# Designing a nanobody against CheW

The target is the chemotaxis protein CheW from Methanomicrobiales.

Target sequence: MHDVVEFALGKENYALDIEYAREIVEMMPITPIPRAPHYLKGIINLRGEITNILDINQMLGISASTEFGGKKIIILSPEACGGENIGIIVDDVYSVIQIHEADIEHLGDSITELSGYIKGILQVSGRGLTEKKDEKNLLIWIDIYRLLSDLLGE

Starting nanobody, numbered sequentially along the chain: QVKLQESGGGLVQPGESLTLSCAVSVRDFSKLLMGWYRQAPGKQREMVASITPSGRPRYLDSVKGRFTVSRDNTKNTVKLQMNSLKPEDTAIYYCNAREFRDGTLSEYWGQGTQVTVSS

Predicted structure:
């Protein structure tokens, strides 16, 4: 049994383990940092804590967020990112859901070799207005720790 | 709002045990991510143990096998059983909760309870 945060990024739905999320807040103005890497959108001051705000789209092979995406910031647990204050921009966050082991599709060797950031595919019961009982949506289950380690060069 | 109240701290000898308890006031306790953090003087606050809504525990490496986190969804409580206590475990221990509501996740803290293991 796994508890995951379901969120949108680009055209797909993703999940990360709830243990790696400290807070999820509405988008707010981000202060840019001069000469920062492309993935570092800038910083915010969250209740006196300076937090680095990252855009992970390129690491996942996703086109840049649209002007009307990026509604939420997921503030990561310090345990996920070596004690640093890090947030990621996502298009939206829908729910926290429980995933049974039987609903996890593990990727084959060739797909796993293409991306080390994907833990598997989660099959969840329907979303949206016209969902059917036997229809399942797919979530791309990401390894946020591995993704951040590679993004930040650790 | 989520309100947290710790209890069970105190002064003990090395090798002894303590049980910390956190009483949680919230509409739906079963959906909270609960945790125990500690902060020793001059050190940063660190996660000691967490327990997910589904009951999956996680521990700081230095306490694995000695500490056990548990939750009782009928009594809205989280407990930290601390066995084989060492002087290095001396700290203020804080209960932590994370609540998902309306597309956001909020973090809440208790006031802390002192645990002192004599050296």
């Amino acid at each position: 049994m796994h508890d995951v945060v379901e969120f949108a990024l680009g055209k797909e739905n993703y999940a990360l383990d709830i243990e790696y999320a400290r807070e999820i807040v509405e988008m707010m103005p981000i202060t840019p940092i001069p000469r920062a890497p492309h993935y570092l959108k800038g910083i915010i001051n969250l209740r006196g804590e300076i937090t680095n705000i990252l855009d992970i789209n390129q690491m996942l092979g996703i086109s840049a967020s649209t002007e009307f995406g990026g509604k939420k910031i997921i503030i990561l647990s310090p345990e996920a990112c070596g004690g640093e204050n890090i947030g990621i921009i996502v298009d939206d966050v829908y729910s926290v859901i429980q995933i049974h082991e039987a609903d996890i599709e593990h990727l084959g060797d060739s797909i796993t070799e293409l991306s080390g950031y994907i833990k598997g595919i989660l099959q969840v019961s329907g979303r949206g207005l016209t969902e059917k009982k036997d229809e399942k949506n797919l979530l791309i289950w990401i390894d946020i720790y591995r993704l951040l380690s590679d993004l930040l060069g650790e | 709002q989520v309100k947290l109240q710790e209890s069970g701290g105190g002064l003990v000898q090395p090798g002894e045990s303590l049980t910390l308890s956190c009483a949680v006031s919230v509409r739906d306790f079963s959906k909270l991510l609960m945790g125990w953090y500690r902060q020793a003087p001059g050190k940063q606050r660190e996660m000691v143990a967490s327990i997910t809504p589904s009951g999956r525990p996680r521990y700081l490496d230095s306490v694995k096998g000695r500490f056990t986190v548990s939750r009782d969804n009928t009594k809205n409580t989280v407990k930290l059983q601390m066995n084989s206590l060492k002087p290095e475990d001396t700290a203020i221990y804080y209960c932590n909760a994370r609540e998902f509501r309306d597309g956001t996740l909020s973090e809440y803290w208790g006031q802390g309870t002192q645990v002192t293991v004599s050296s």

Every structure and effect described here comes from computational prediction, and none from measurement.

## CDR2 and the tip of CDR3

What happens when the nanobody receives Pro53Asp and Arg56Leu together? In CDR2, Pro53 rests against CheW's Asp3, and Arg56 hydrogen-bonds to CheW's His2. The pair is predicted to impair binding severely, and no reliable complex emerges. Aspartate may repel Asp3, and leucine's side chain cannot hydrogen-bond, but the two effects cannot be separated.

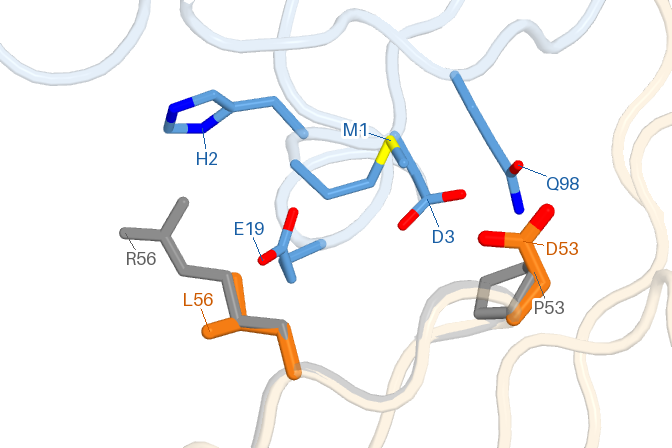
Pro53Asp and Arg56Leu, overlaid on the earlier pose near CheW's Met1, His2 and Asp3, with old side chains gray, new ones orange and target residues blue. Only one of the repeated predictions is pictured each time, with dashes for its possible hydrogen bonds; the description keeps to bonds found in a majority of the models.

Can Thr104Pro fit in CDR3, where the threonine only grazes CheW's Ile24, Glu26 and Lys72? This variant scores far below the starting design, and its placement is uncertain. Proline restricts the backbone, which could disturb the neighboring Leu105 and its backbone hydrogen bond with CheW's Ile24.

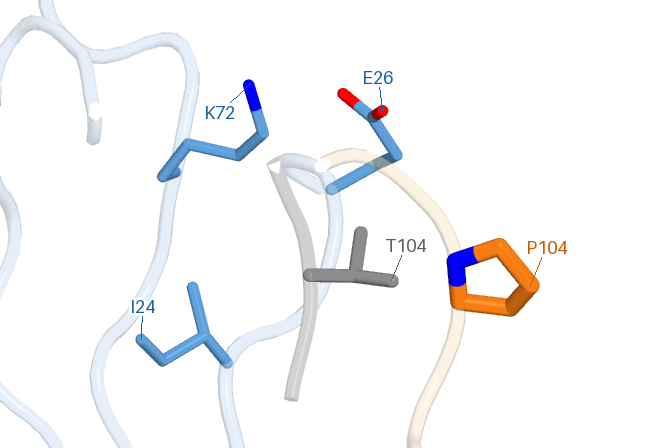
Thr104Pro, overlaid on the earlier pose beside CheW's Ile24, Glu26 and Lys72.

How about Gly103Tyr, one position earlier? The glycine hardly reaches CheW's Ile24, Lys72 and Val93. The swap is computed to be favorable, so this variant becomes the template, the design on which further swaps are made. Tyr103 lies against CheW's Tyr94, probably supplying aromatic surface that glycine lacks. Elsewhere, the nanobody's Arg98 gains a hydrogen bond to the backbone of CheW's Glu19, while its Arg56 lets go of His2 and its Phe100 of Tyr94.

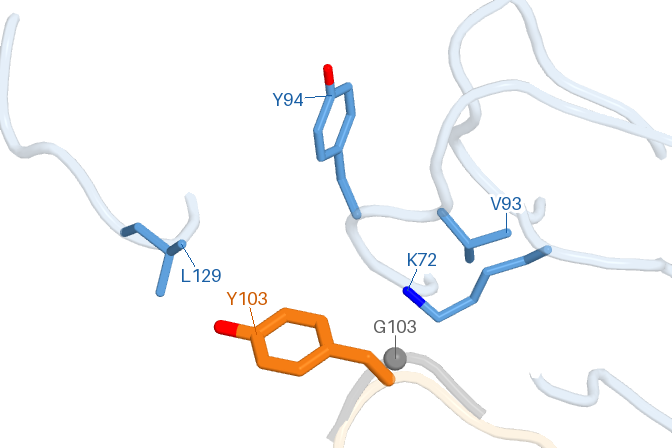
Gly103Tyr with CheW's Lys72, Val93 and Tyr94.

## The helix at Ile18 and its surroundings

Does a tyrosine also suit CDR1, as Leu33Tyr? Leu33 sits against Ile18 and Glu19 in a CheW helix. The variant scores far below the template, with no dependable binding arrangement. The longer, rigid ring may not fit where leucine does.

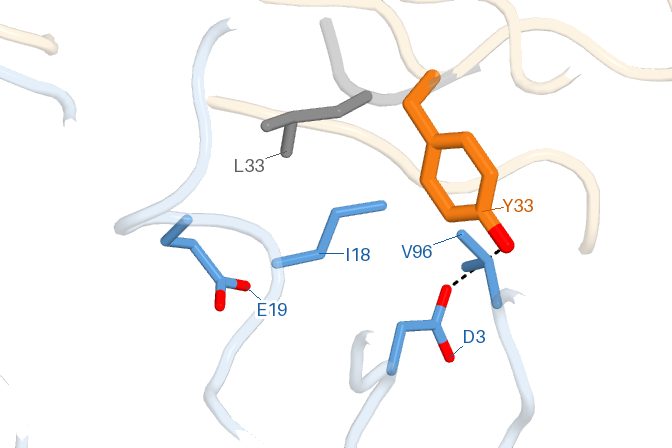
Leu33Tyr near CheW's Asp3, Ile18 and Glu19.

What follows from combining Thr52Asp in CDR2 with Glu107Trp in CDR3? Thr52 hydrogen-bonds to CheW's Asp3 and touches Glu19, while Glu107 lies against CheW's Arg22. Together they are computed to be strongly unfavorable, leaving the docking unresolved. Either could be responsible: aspartate brings negative charge toward two acidic residues, and tryptophan replaces an acid beside an arginine with a bulky ring.

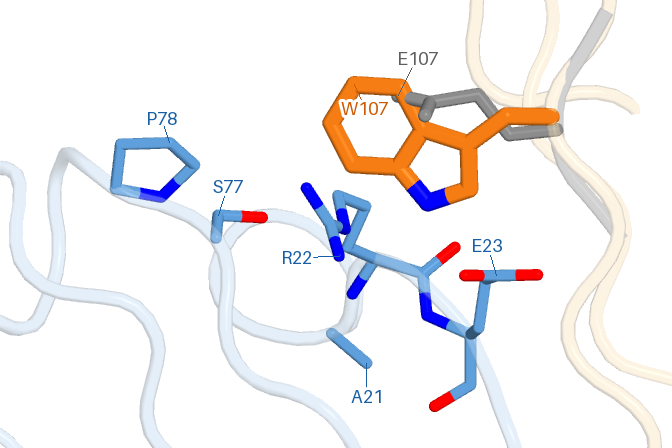
Glu107Trp, overlaid on the earlier pose near CheW's Arg22, Glu23 and Ser77.

Can CDR3 accept the charge reversal Arg98Asp? The arginine hydrogen-bonds to CheW's Ser77 and to the backbone of Glu19 and Ala21, and it leans on Arg22. The swap is predicted to impair binding greatly, and no trustworthy pose is found. Aspartate is short and cannot donate hydrogen bonds to backbone carbonyls, so it probably cannot sustain this network.

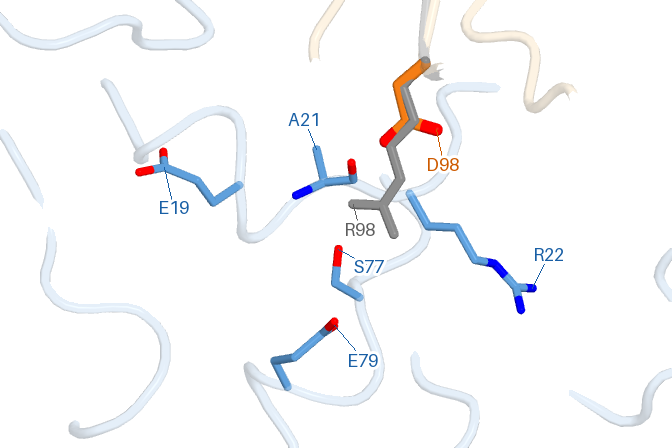
Arg98Asp, overlaid on the earlier pose near CheW's Glu19, Ala21, Arg22 and Ser77.

## CDR3 along the strands

What does Thr104Leu do, given that the threonine only brushes CheW's Ile24 and Glu26? The variant scores level with the template and is not kept. Leucine does settle against CheW's Ile24, Val25, Glu26 and Lys72, and the nanobody's Arg56 gains a hydrogen bond to the backbone of Met1. More contact does not necessarily mean better predicted binding.

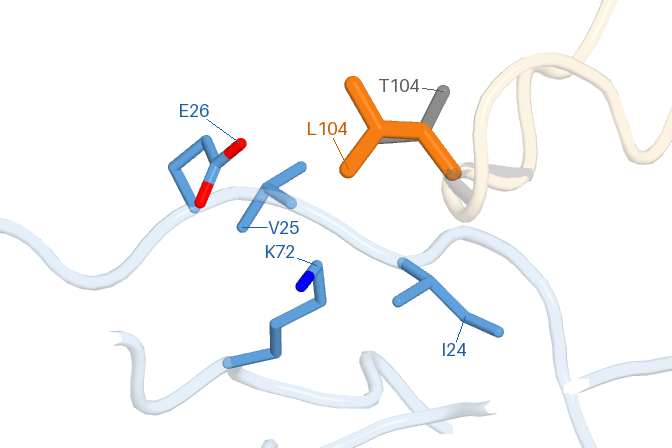
Thr104Leu with CheW's Ile24, Val25, Glu26 and Lys72.

How do Phe100Ile and Tyr103His fare together? Phe100 covers CheW's Ile24, Val93, Ser95 and Val96, and Tyr103 meets Tyr94. The pair scores far below the template and yields no credible complex. Both replacements are smaller and may leave this largely hydrophobic surface poorly covered, though neither can be singled out.

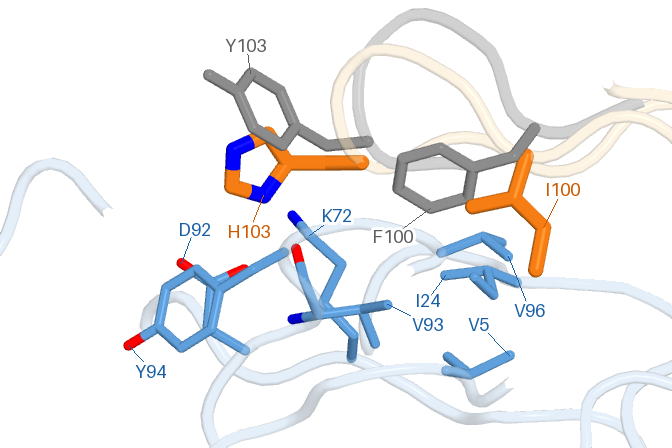
Phe100Ile and Tyr103His near CheW's Ile24, Val93, Tyr94 and Val96.

Does Ser106Thr matter, when this CDR3 serine makes no lasting contact with CheW? It is predicted to improve binding and joins Tyr103 in the template. Threonine makes no lasting contact either. The nanobody's Phe100 regains Tyr94, while its Arg98 loses the Glu19 bond and its Leu105 leaves Arg22. These shifts do not clearly explain the gain; perhaps the branched side chain steadies the strand-like backbone of CDR3.

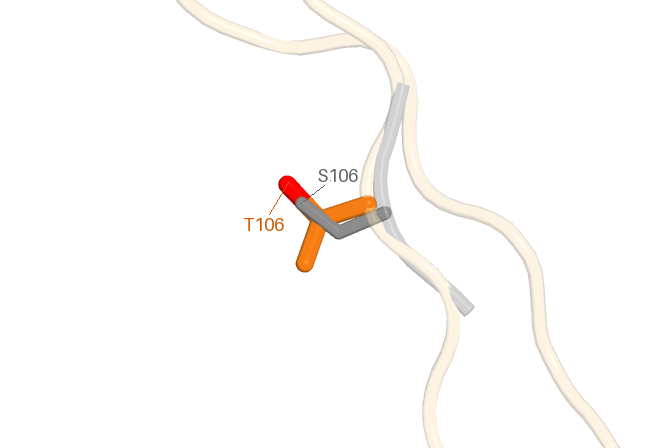
Ser106Thr, with no CheW residue close enough to be drawn.

## The helix and the neighboring hydrophobic patch

How does Leu33Tyr behave on the template carrying Thr106, where the leucine rests on CheW's Ile18 alone? It is again computed to be strongly unfavorable, with no settled pose. The same outcome in two backgrounds suggests a local problem of fit.

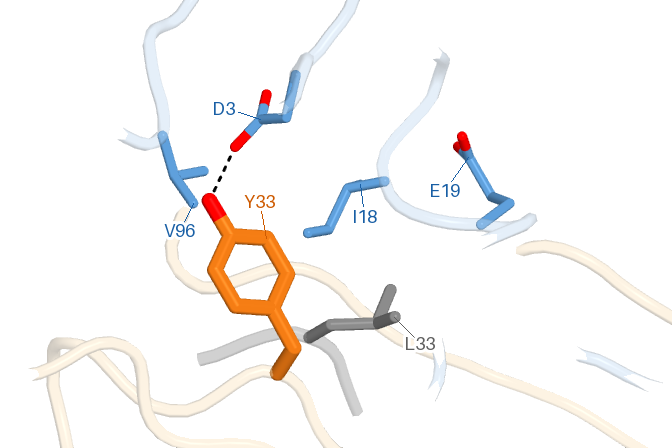
Leu33Tyr beside CheW's Ile18, Glu19 and Val96.

What about Arg58Lys with Phe100Asn? Arg58, at the end of CDR2, contacts CheW's Glu19 and Tyr20, while Phe100 spans Ile24 and the stretch from Val93 to Val96. The variant falls far below the template and cannot be placed reliably. Lysine keeps the charge, whereas asparagine puts a small polar group on hydrophobic surface. That makes Phe100Asn the likelier cause, although this pair cannot establish it.

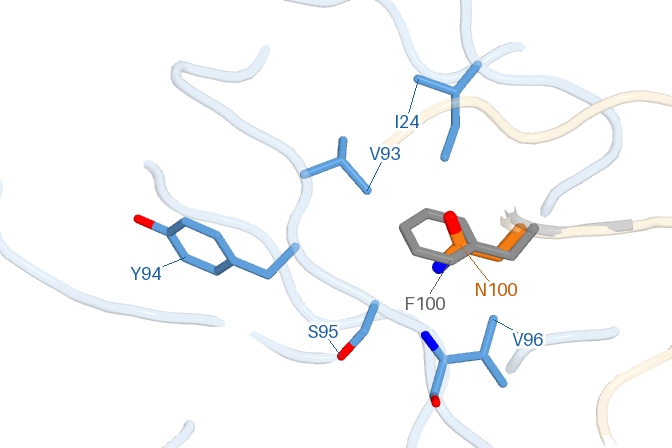
Phe100Asn with CheW's Ile24 and Val93 through Val96.

Can Tyr103Val maintain the tyrosine's contact with CheW's Tyr94? The swap is predicted to impair binding substantially. Valine merely skims CheW's Ile24, Lys72, Val93 and Tyr94; the nanobody's Phe100 also loses Tyr94, though its Leu105 regains Arg22. Like the original glycine, valine seems too short to do the ring's job.

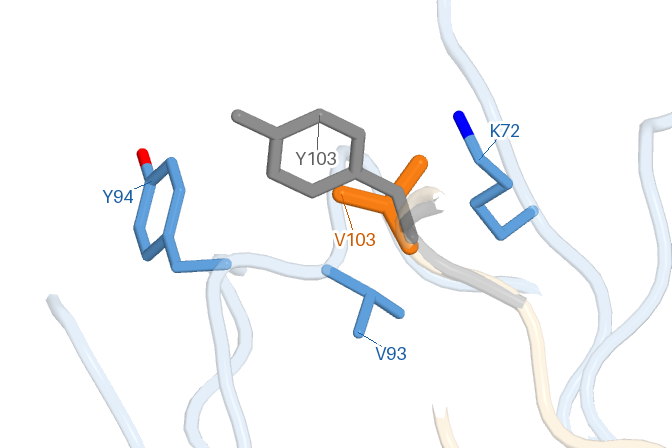
Tyr103Val with CheW's Lys72, Val93 and Tyr94.

And Phe100Leu on its own, which keeps a hydrophobic side chain over CheW's Ile24 and Val93 through Val96? It scores far below the template, and the prediction offers no convincing pose. Hydrophobicity alone appears insufficient. The patch probably needs a broad, flat ring, which also fits the results of the pairs containing isoleucine or asparagine here.

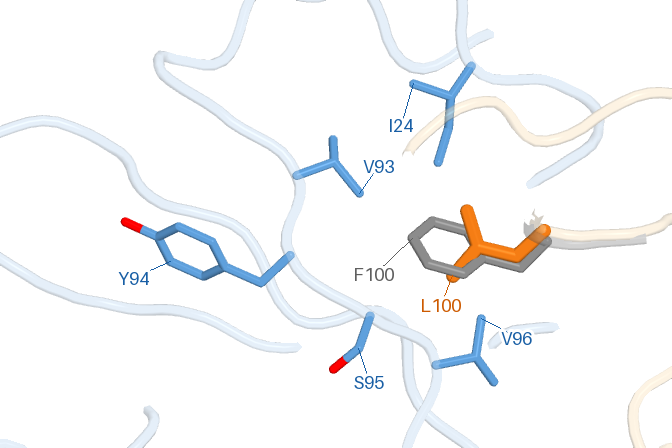
Phe100Leu with CheW's Ile24, Val93, Tyr94, Ser95 and Val96.

## CDR2 together with position 104

What comes of pairing Ser54Ala with Thr104Asn? Ser54 touches CheW's Met1 and hydrogen-bonds to Asp3 through both side chain and backbone, while Thr104 sits loosely by Ile24, Glu26 and Lys72. The pair is computed to be highly unfavorable. Ala54 keeps the Met1 contact and the backbone bond but loses the side-chain bond. Asn104 touches Ile24 and hydrogen-bonds to Lys72, as does the backbone of the nanobody's Tyr103; its Leu105 gains Arg22 and its Phe100 loses Tyr94. The missing hydroxyl may outweigh the new bonds, but asparagine could also be at fault.

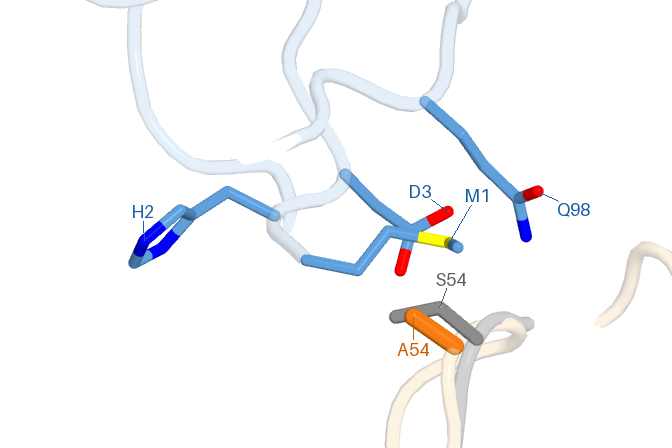
Ser54Ala with CheW's Met1, His2 and Asp3.

How does Arg58Lys fare alongside Thr104Leu? Arg58 lies on CheW's Glu19 and Tyr20, and Thr104 has only glancing contact with Ile24, Glu26 and Lys72. This variant scores above the template, and both swaps are kept. Lys58 just brushes Tyr20, while Leu104 fits against Ile24, Val25, Glu26 and Lys72. The nanobody's Leu105 again gains Arg22 and its Phe100 loses Tyr94. Because leucine alone was neutral before Thr106 arrived, the gain could come from lysine, from leucine in its new setting, or from both.

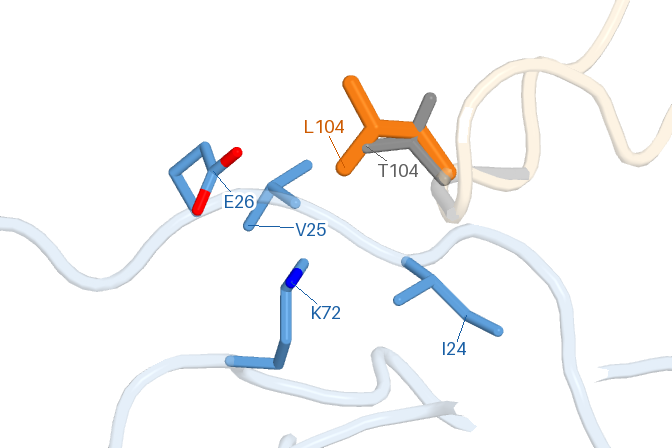
Thr104Leu beside CheW's Ile24, Val25, Glu26 and Lys72.

## What CheW asks of a binder

The best design carries Arg58Lys, Gly103Tyr, Thr104Leu and Ser106Thr. It scores far above the starting nanobody, and its interface is predicted with confidence.

Its sequence: QVKLQESGGGLVQPGESLTLSCAVSVRDFSKLLMGWYRQAPGKQREMVASITPSGRPKYLDSVKGRFTVSRDNTKNTVKLQMNSLKPEDTAIYYCNAREFRDYLLTEYWGQGTQVTVSS

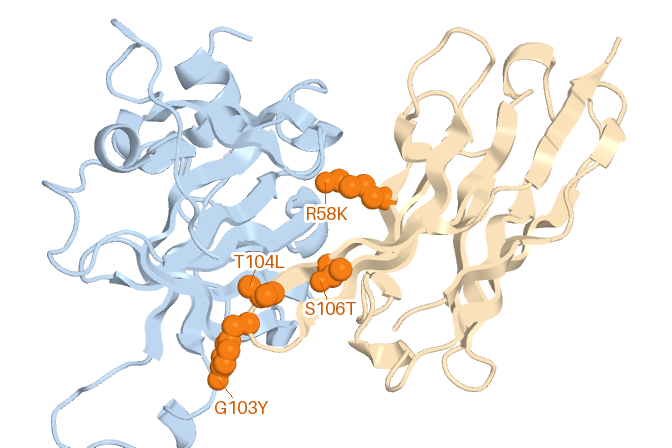
The whole final complex, with CheW pale blue, the nanobody pale orange and the side chains that differ from the start as orange spheres.

The predictions favor an interface carried largely by the nanobody's CDR3. They call for aromatic rings at Phe100, over CheW's Ile24, Val93 and Val96, and at Tyr103, against Tyr94. Position 98 suits a long hydrogen-bond donor, arginine, reaching CheW's Ala21 backbone and Ser77. The nanobody's Leu105, never varied, pairs its backbone with CheW's Ile24. Threonine is preferred to serine at 106, and Leu104 and Lys58 are favorable as a pair.

Outside CDR3, the predictions favor keeping leucine at 33 against CheW's Ile18. They also support retaining the nanobody's Thr52, Pro53, Ser54 and Arg56 around CheW's first three residues, with both hydroxyls bonded to Asp3, although these positions were changed only in pairs.

The changes to avoid are smaller side chains at 100 or 103, tyrosine at 33, aspartate at 98, proline at 104 and, less certainly, new negative charge near CheW's Asp3.